Target, an RNA methyltransferase from Janibacter: MAYDEVLARRIRQLLADQPGTTERAMFGGLGFMVEGHLAVAAGSRGALMVRADETDGAHPLLAPMQMRGRTMSGWYETAAGAEIADDVLAELVEMALRRVATLPPKG

Starting binder, an antibody Fv: VH: QVQLVQSGAEVKKPGASVKVSCKASGYSFTSGYMNWMRQAPGQGLEWMGWIRLIDGRTTYADKFQGRVTFTLDTSISTAYMELSRLRSDDTAVYYCARPILTLKDKDRSKWGQGTLVTVSS VL: DVVMTQSPLSLPVTLGQPASISCRSSQSLPESEVILGLHWYLQKPGQSPQLLIYLVSERNWGVPDRFSGSGSGTDFTLKISRVEAEDVGVYYCMQRHDYGLTFGQGTKLEIK

Folding the sequences together gives this model.
Amino acid sequence: MAYDEVLARRIRQLLADQPGTTERAMFGGLGFMVEGHLAVAAGSRGALMVRADETDGAHPLLAPMQMRGRTMSGWYETAAGAEIADDVLAELVEMALRRVATLPPKG
Amino acid sequence: QVQLVQSGAEVKKPGASVKVSCKASGYSFTSGYMNWMRQAPGQGLEWMGWIRLIDGRTTYADKFQGRVTFTLDTSISTAYMELSRLRSDDTAVYYCARPILTLKDKDRSKWGQGTLVTVSS
Amino acid sequence: DVVMTQSPLSLPVTLGQPASISCRSSQSLPESEVILGLHWYLQKPGQSPQLLIYLVSERNWGVPDRFSGSGSGTDFTLKISRVEAEDVGVYYCMQRHDYGLTFGQGTKLEIK
């Protein structure tokens, strides 16, 4: 499964301040785990997956993530092929960090 | 555009406490960690601990556990470090910092200007 | 506990010549935890520290390309290809791990 290496590098740079961060290979992407929770993932062709609450998930660049025709609550994605400005990417990653901060640490 | 502005220099006697403030201008506390470091005269940087900005969860370096307390006042975007039972070897410049951060600014590090705390009898 | 050991601690350099500063970690940096990597700071006289290199090799905004970082495992290096007068100060490596930050002792760079 291929993922956008440039997007993944940009996410790493944005998570440099975040303790407890690891990377996991996933279907269709590279997942970034924060204290054991999947926070964001780099998909193919610049697609970004973001864990967020409903207020943050209403962001204009995000759509609810679909899996086999079902909406995945708490998960949002950008369109493949869309250019994401640096400040917008930082904003989206911070949404995920806010969301994950409300969860108890795993392991 | 983001700045960390610390309170002014302090002179304390041994056994006293000091509380240093760190106000973030142009930024609300939404994510990340505020770090506290100190630097004794002519010495290197020493990490004291951090506080998670969204909820105030703290981690203190072992050396300072039991003597240091970090707090936040999010309504004025201000972090505080209080060090108690001061000794002469606590004389140092104290820094608040986000030494690695993700902000809209291209510069990925913000440090306060430092607060000199002098402990003398 | 992680200990970061820098060498040399004092580095007199002729203007225009290269300089190299080494940093050794007492514990290996896991390659799968690249985000917990090693960072380099410069503290110029009378100033707060400023970030030069983060995540081993990434230059911070405004840092000239004569600065470079490399390394893996326990051994990391900051190189300056041609030292300029504005490079004077104390250089620190720093590792962020899950429970804190650790700084090296510092390397004082001076023009001789």

The site centred on the target's A16–G20 loop, flanked by a helix bearing R9, R12 and Q13, a strand beginning at T21, the loop residue E35 and a second helix bearing R98 and A101. Binder residues carry H: (heavy chain) or L: (light chain) and are numbered sequentially along each chain; target residues have no prefix. All structures and effects on binding described here were computed, and none was measured. Each variant was compared with its parent, the best design up to that point.

## Variant 1: H:R57Y and H:R108Q

H:R57Y removed a CDR-H2 salt bridge to E35, while H:R108Q replaced a CDR-H3 arginine that grazed Q13 and L14. The pair was predicted to be severely damaging and was discarded. The complex could not be modelled reliably, and neither mutation could be blamed individually.

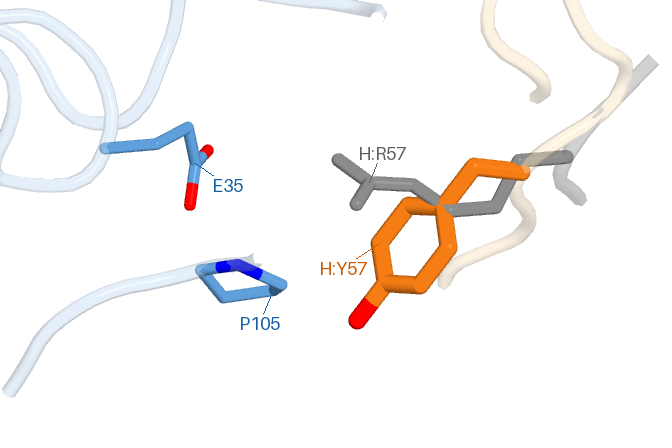
H:R57Y near E35 and P105, with the old side chain gray, the new one orange and target residues blue. Each close-up shows one of several predicted models, with close polar atoms joined by dashes; the text counts only contacts that most of the models share.

## Variant 2: H:S31T

H:S31T added a methyl group to a CDR-H1 serine in marginal contact with E94. It was expected to enhance affinity and became the parent. The threonine rested against E94 and L97, suggesting that the extra carbon helped it reach this helix.

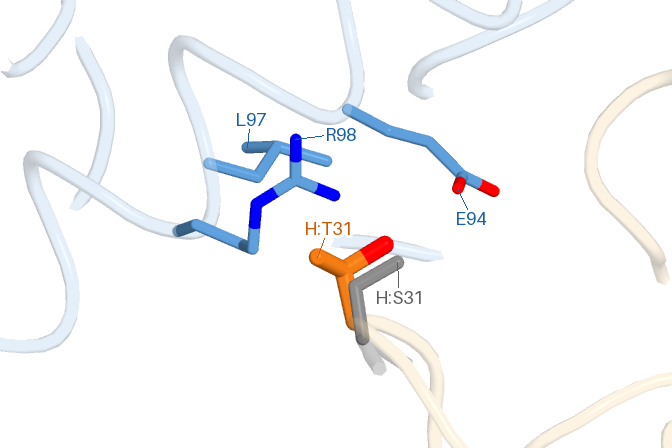
H:S31T with E94, L97 and R98.

## Variant 3: L:D98T

In CDR-L3, L:D98T replaced an aspartate hydrogen-bonded to the G20 backbone. The mutation was predicted to be tolerated, without benefit, and the parent was retained. Threonine packed against G20 and L:R96 against Q18, perhaps offsetting the lost bond.

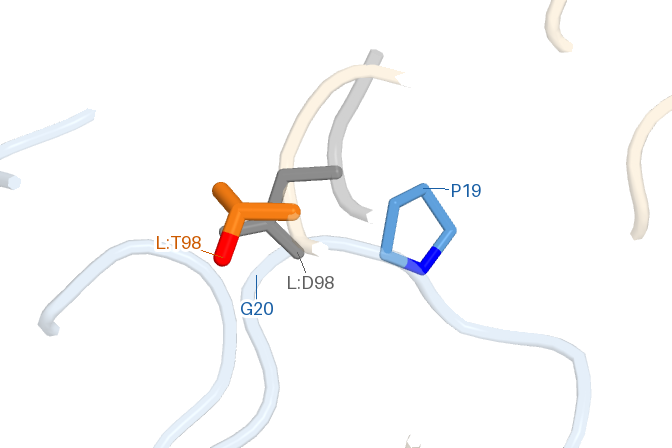
L:D98T beside P19 and G20.

## Variant 4: H:G32S

H:G32S gave a side chain to a CDR-H1 glycine that brushed D17 and Q18. The variant was inferior by the score and was dropped. Serine hydrogen-bonded to D17, and contacts grew around R10 and Q13, but H:T31 lost L97, L:R96 lost its packing on D17 and L:D98 lost its bond to G20. Making room for serine may have shifted the interface.

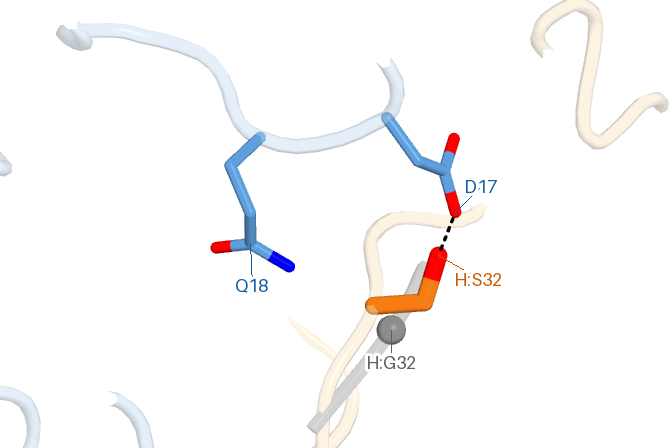
H:G32S with D17 and Q18.

## Variant 5: L:D98G

L:D98G removed the side chain from the aspartate bonded to G20. This was predicted to improve binding and was carried forward. Glycine formed a backbone-to-backbone hydrogen bond with G20, and H:Y33 gained packing on Q18. Because threonine had also removed the charge, close backbone approach was the likelier explanation.

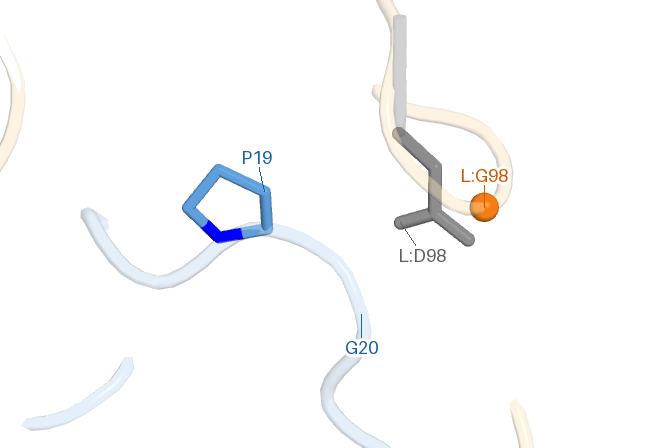
L:D98G beside P19 and G20.

## Variant 6: L:R96K

L:R96K kept the positive charge of a CDR-L3 arginine that hydrogen-bonded to the A16 backbone. It was expected to reduce affinity and was not kept. Lysine contacted A16 and bonded to the Q18 backbone, while packing by H:Y33 on Q18, H:L103 on L14 and L:I35 on E23 disappeared. Arginine's broad guanidinium group probably positioned the loop better than a single amine.

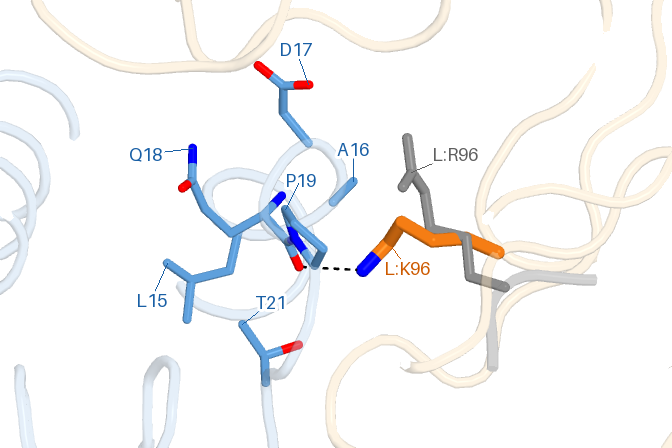
L:R96K with L15 through P19 and T21.

## Variant 7: H:S109V

H:S109V altered a CDR-H3 serine with no lasting target contact. Predicted to be advantageous, the variant became the parent. Valine only skimmed D17, but H:P99 now packed on D17, H:L101 reached V93 and H:T31 hydrogen-bonded to E94. The H:R98 salt bridge to D17 was lost, as was some packing on L15 and A16. The effect appeared indirect, possibly through the branched side chain reshaping CDR-H3.

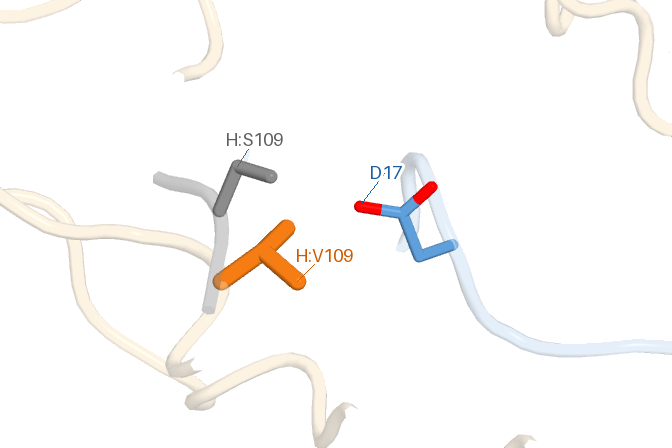
H:S109V and D17.

## Variant 8: H:L103E

H:L103E put a negative charge where a CDR-H3 leucine lay against R10, Q13, L14 and D86. Binding was predicted to be greatly impaired, and the parent stood. Glutamate formed a salt bridge with R10 but sat close to D86, and H:L101 lost V93. Repulsion from D86 and poorer nonpolar cover for L14 probably outweighed the new ion pair.

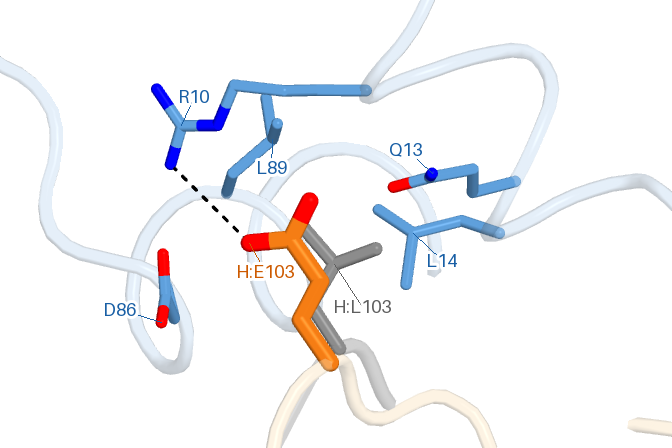
H:L103E among R10, Q13, L14, D86 and L89.

## Variant 9: H:T102Y

H:T102Y enlarged the neighbouring threonine, which lightly touched L14. By the score, this variant was inferior, and it was set aside. Tyrosine reached D86 and D87, but H:L101 lost V93 and H:L103 lost R10 and D86. The ring seemed to gain its contacts at the expense of both flanking leucines.

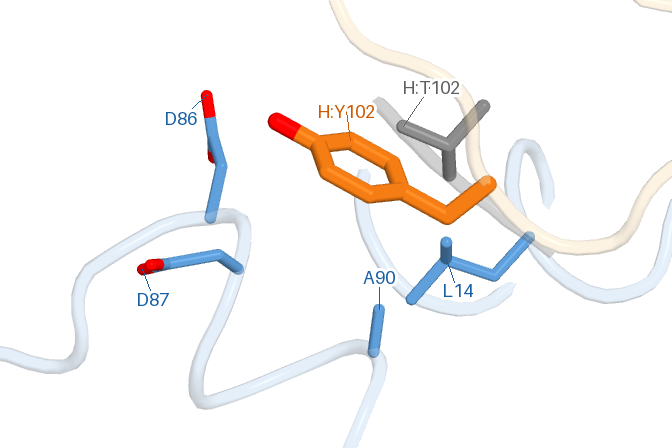
H:T102Y with L14, D86, D87 and A90.

## Variant 10: L:Y99S

L:Y99S removed a CDR-L3 ring that lay against P19, G20 and E35. Affinity was expected to stay about the same, so the parent remained. Serine made no persistent contact, and the L:G98 bond to G20 was lost. The contacts did not explain why these losses cost so little.

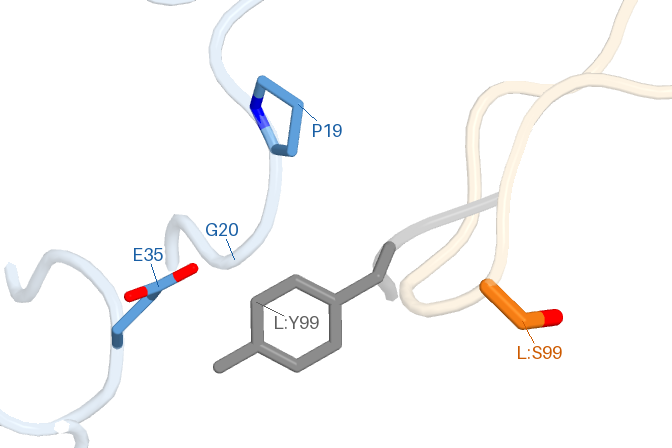
L:Y99S with P19, G20 and E35.

## Variant 11: L:G37M and L:Y99L

L:G37M changed a CDR-L1 glycine without stable target contacts, and L:Y99L replaced the tyrosine on P19, G20 and E35. Together they were predicted to improve binding, and both were adopted. Methionine packed on A16 and T21, while leucine retained P19 and E35. L:H39 engaged A16 and L:E33 formed a salt bridge with R24, although H:Y33 and H:R52 lost their polar links to E35. Fuller packing around A16 was a plausible cause, but neither mutation was tested alone.

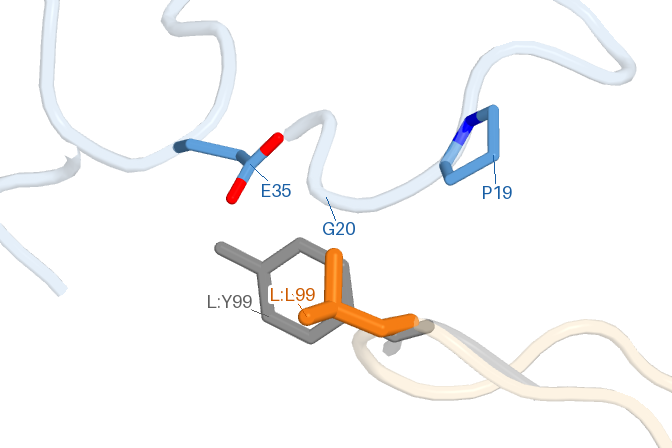
L:Y99L with P19, G20 and E35.

## Variant 12: L:L55H

L:L55H replaced a CDR-L2 leucine nestled against R12, Q13 and A16. The mutation was predicted to be damaging and was rejected. Histidine kept only R12, and other losses included L:M37 packing on A16. A flat, polar ring probably fitted the surface around this alanine less well than leucine.

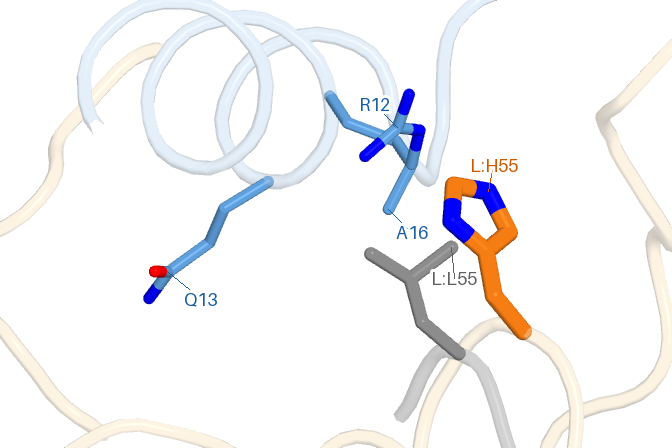
L:L55H with R12, Q13 and A16.

## Variant 13: L:E33D

L:E33D shortened a CDR-L1 glutamate that paired with R24 and shared a backbone hydrogen bond with E23. The variant was level with the parent by the score and was not adopted. Aspartate preserved both interactions, suggesting that either acid was long enough.

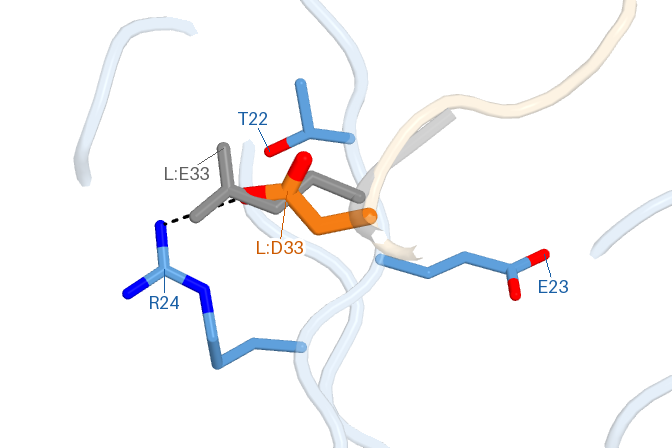
L:E33D alongside T22, E23 and R24.

## Variant 14: H:D55L

H:D55L placed a nonpolar side chain where a CDR-H2 aspartate just reached A101. Reduced affinity was expected, and the parent was kept. Leucine packed on the target's T102, H:Y33 moved its hydrogen bond from Q18 to the D17 backbone, H:R52 regained E35 and L:E33 lost R24. These mixed changes offered no clear cause.

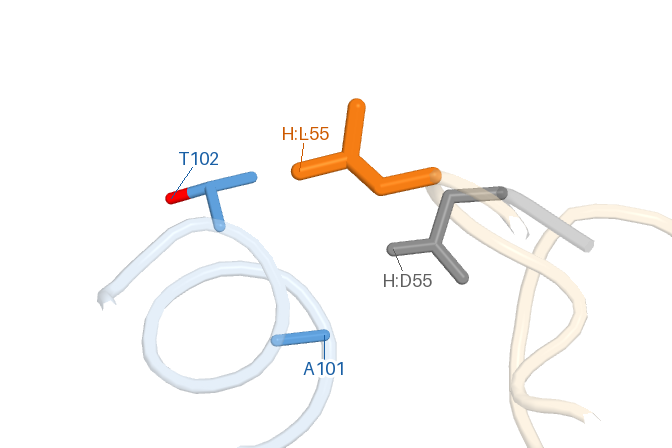
H:D55L near the target's A101 and T102.

## Variant 15: H:Y33F

H:Y33F deleted the hydroxyl of a CDR-H1 tyrosine that hydrogen-bonded to Q18 and packed on Q18 and P19. It was predicted to be tolerated but did not displace the parent. Phenylalanine kept both packing contacts, so the ring appeared to matter more than the hydroxyl.

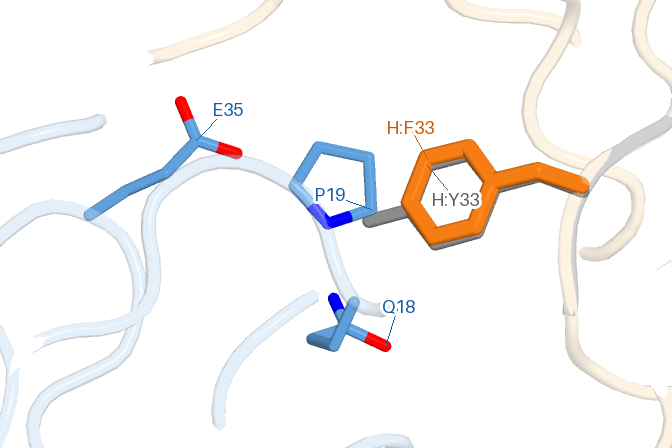
H:Y33F with Q18, P19 and E35.

## Variant 16: L:I35K

L:I35K introduced a positive charge at a CDR-L1 isoleucine touching R12, T22, E23 and F32. Predicted binding hardly changed, and the parent stayed. Lysine made no stable contact, and L:E33 lost its links to E23 and R24. L:L36 took over packing on R12 and E23, which may have compensated.

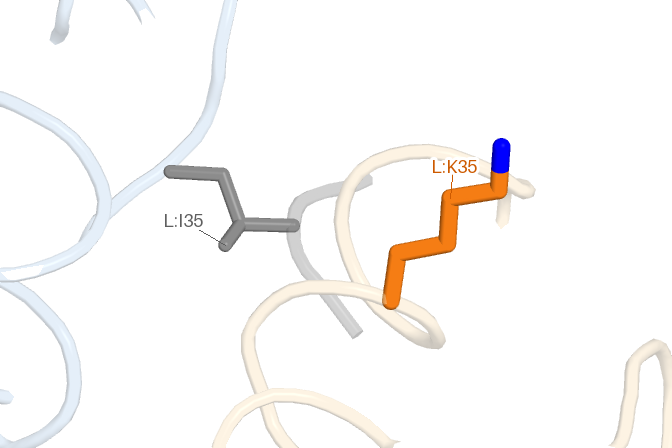
L:I35K, with the old binder overlaid on the new pose and no target residue near enough to draw.

## Variant 17: L:I35T

L:I35T put a smaller, polar residue in place of the same isoleucine on R12, T22, E23 and F32. It was expected to leave affinity about unchanged and was not retained. Threonine hydrogen-bonded to R12 and L:V34 packed on E23, while L:E33 again lost both links. This part of CDR-L1 seemed able to meet the target in several comparable ways.

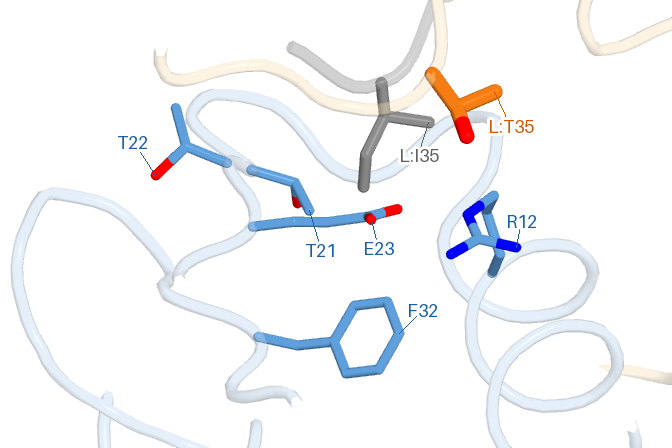
L:I35T with R12, T21, T22, E23 and F32.

## Final design and target preferences

The best design was variant 11, which carried H:S31T, H:S109V, L:G37M, L:D98G and L:Y99L and was far superior to the starting binder by the score.

Final sequence: VH: QVQLVQSGAEVKKPGASVKVSCKASGYSFTTGYMNWMRQAPGQGLEWMGWIRLIDGRTTYADKFQGRVTFTLDTSISTAYMELSRLRSDDTAVYYCARPILTLKDKDRVKWGQGTLVTVSS VL: DVVMTQSPLSLPVTLGQPASISCRSSQSLPESEVILMLHWYLQKPGQSPQLLIYLVSERNWGVPDRFSGSGSGTDFTLKISRVEAEDVGVYYCMQRHGLGLTFGQGTKLEIK

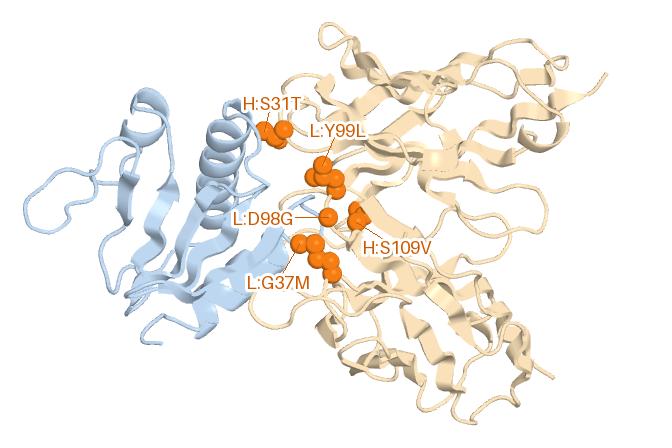
The final complex, with the target pale blue, the binder pale orange and side chains that differ from the start as orange spheres.

The predictions favoured a binder that closely enclosed the A16–G20 loop, with arginine at L:96, glycine at L:98 and an aromatic ring at H:33, which shared P19 with the untested H:W50. Around A16 they favoured nonpolar side chains: leucine at L:55 and methionine at L:37, the latter tested only together with leucine at L:99. The helices were best served by threonine at H:31 and leucine at H:103, with H:L101 spanning L14, V93, E94 and L97 and valine at H:109 apparently helping indirectly. L:33 accepted either acid, and L:35 and L:99 tolerated quite different side chains.

The predictions argued most strongly against an acid at H:103, next to D86, and against replacing H:R57 and H:R108 together. They also disfavoured added bulk at H:32 and H:102, lysine at L:96, histidine at L:55 and leucine at H:55. Most of these mutations made a new contact while disturbing existing ones, so a local gain was a poor guide to predicted binding unless the rest of the interface was also considered.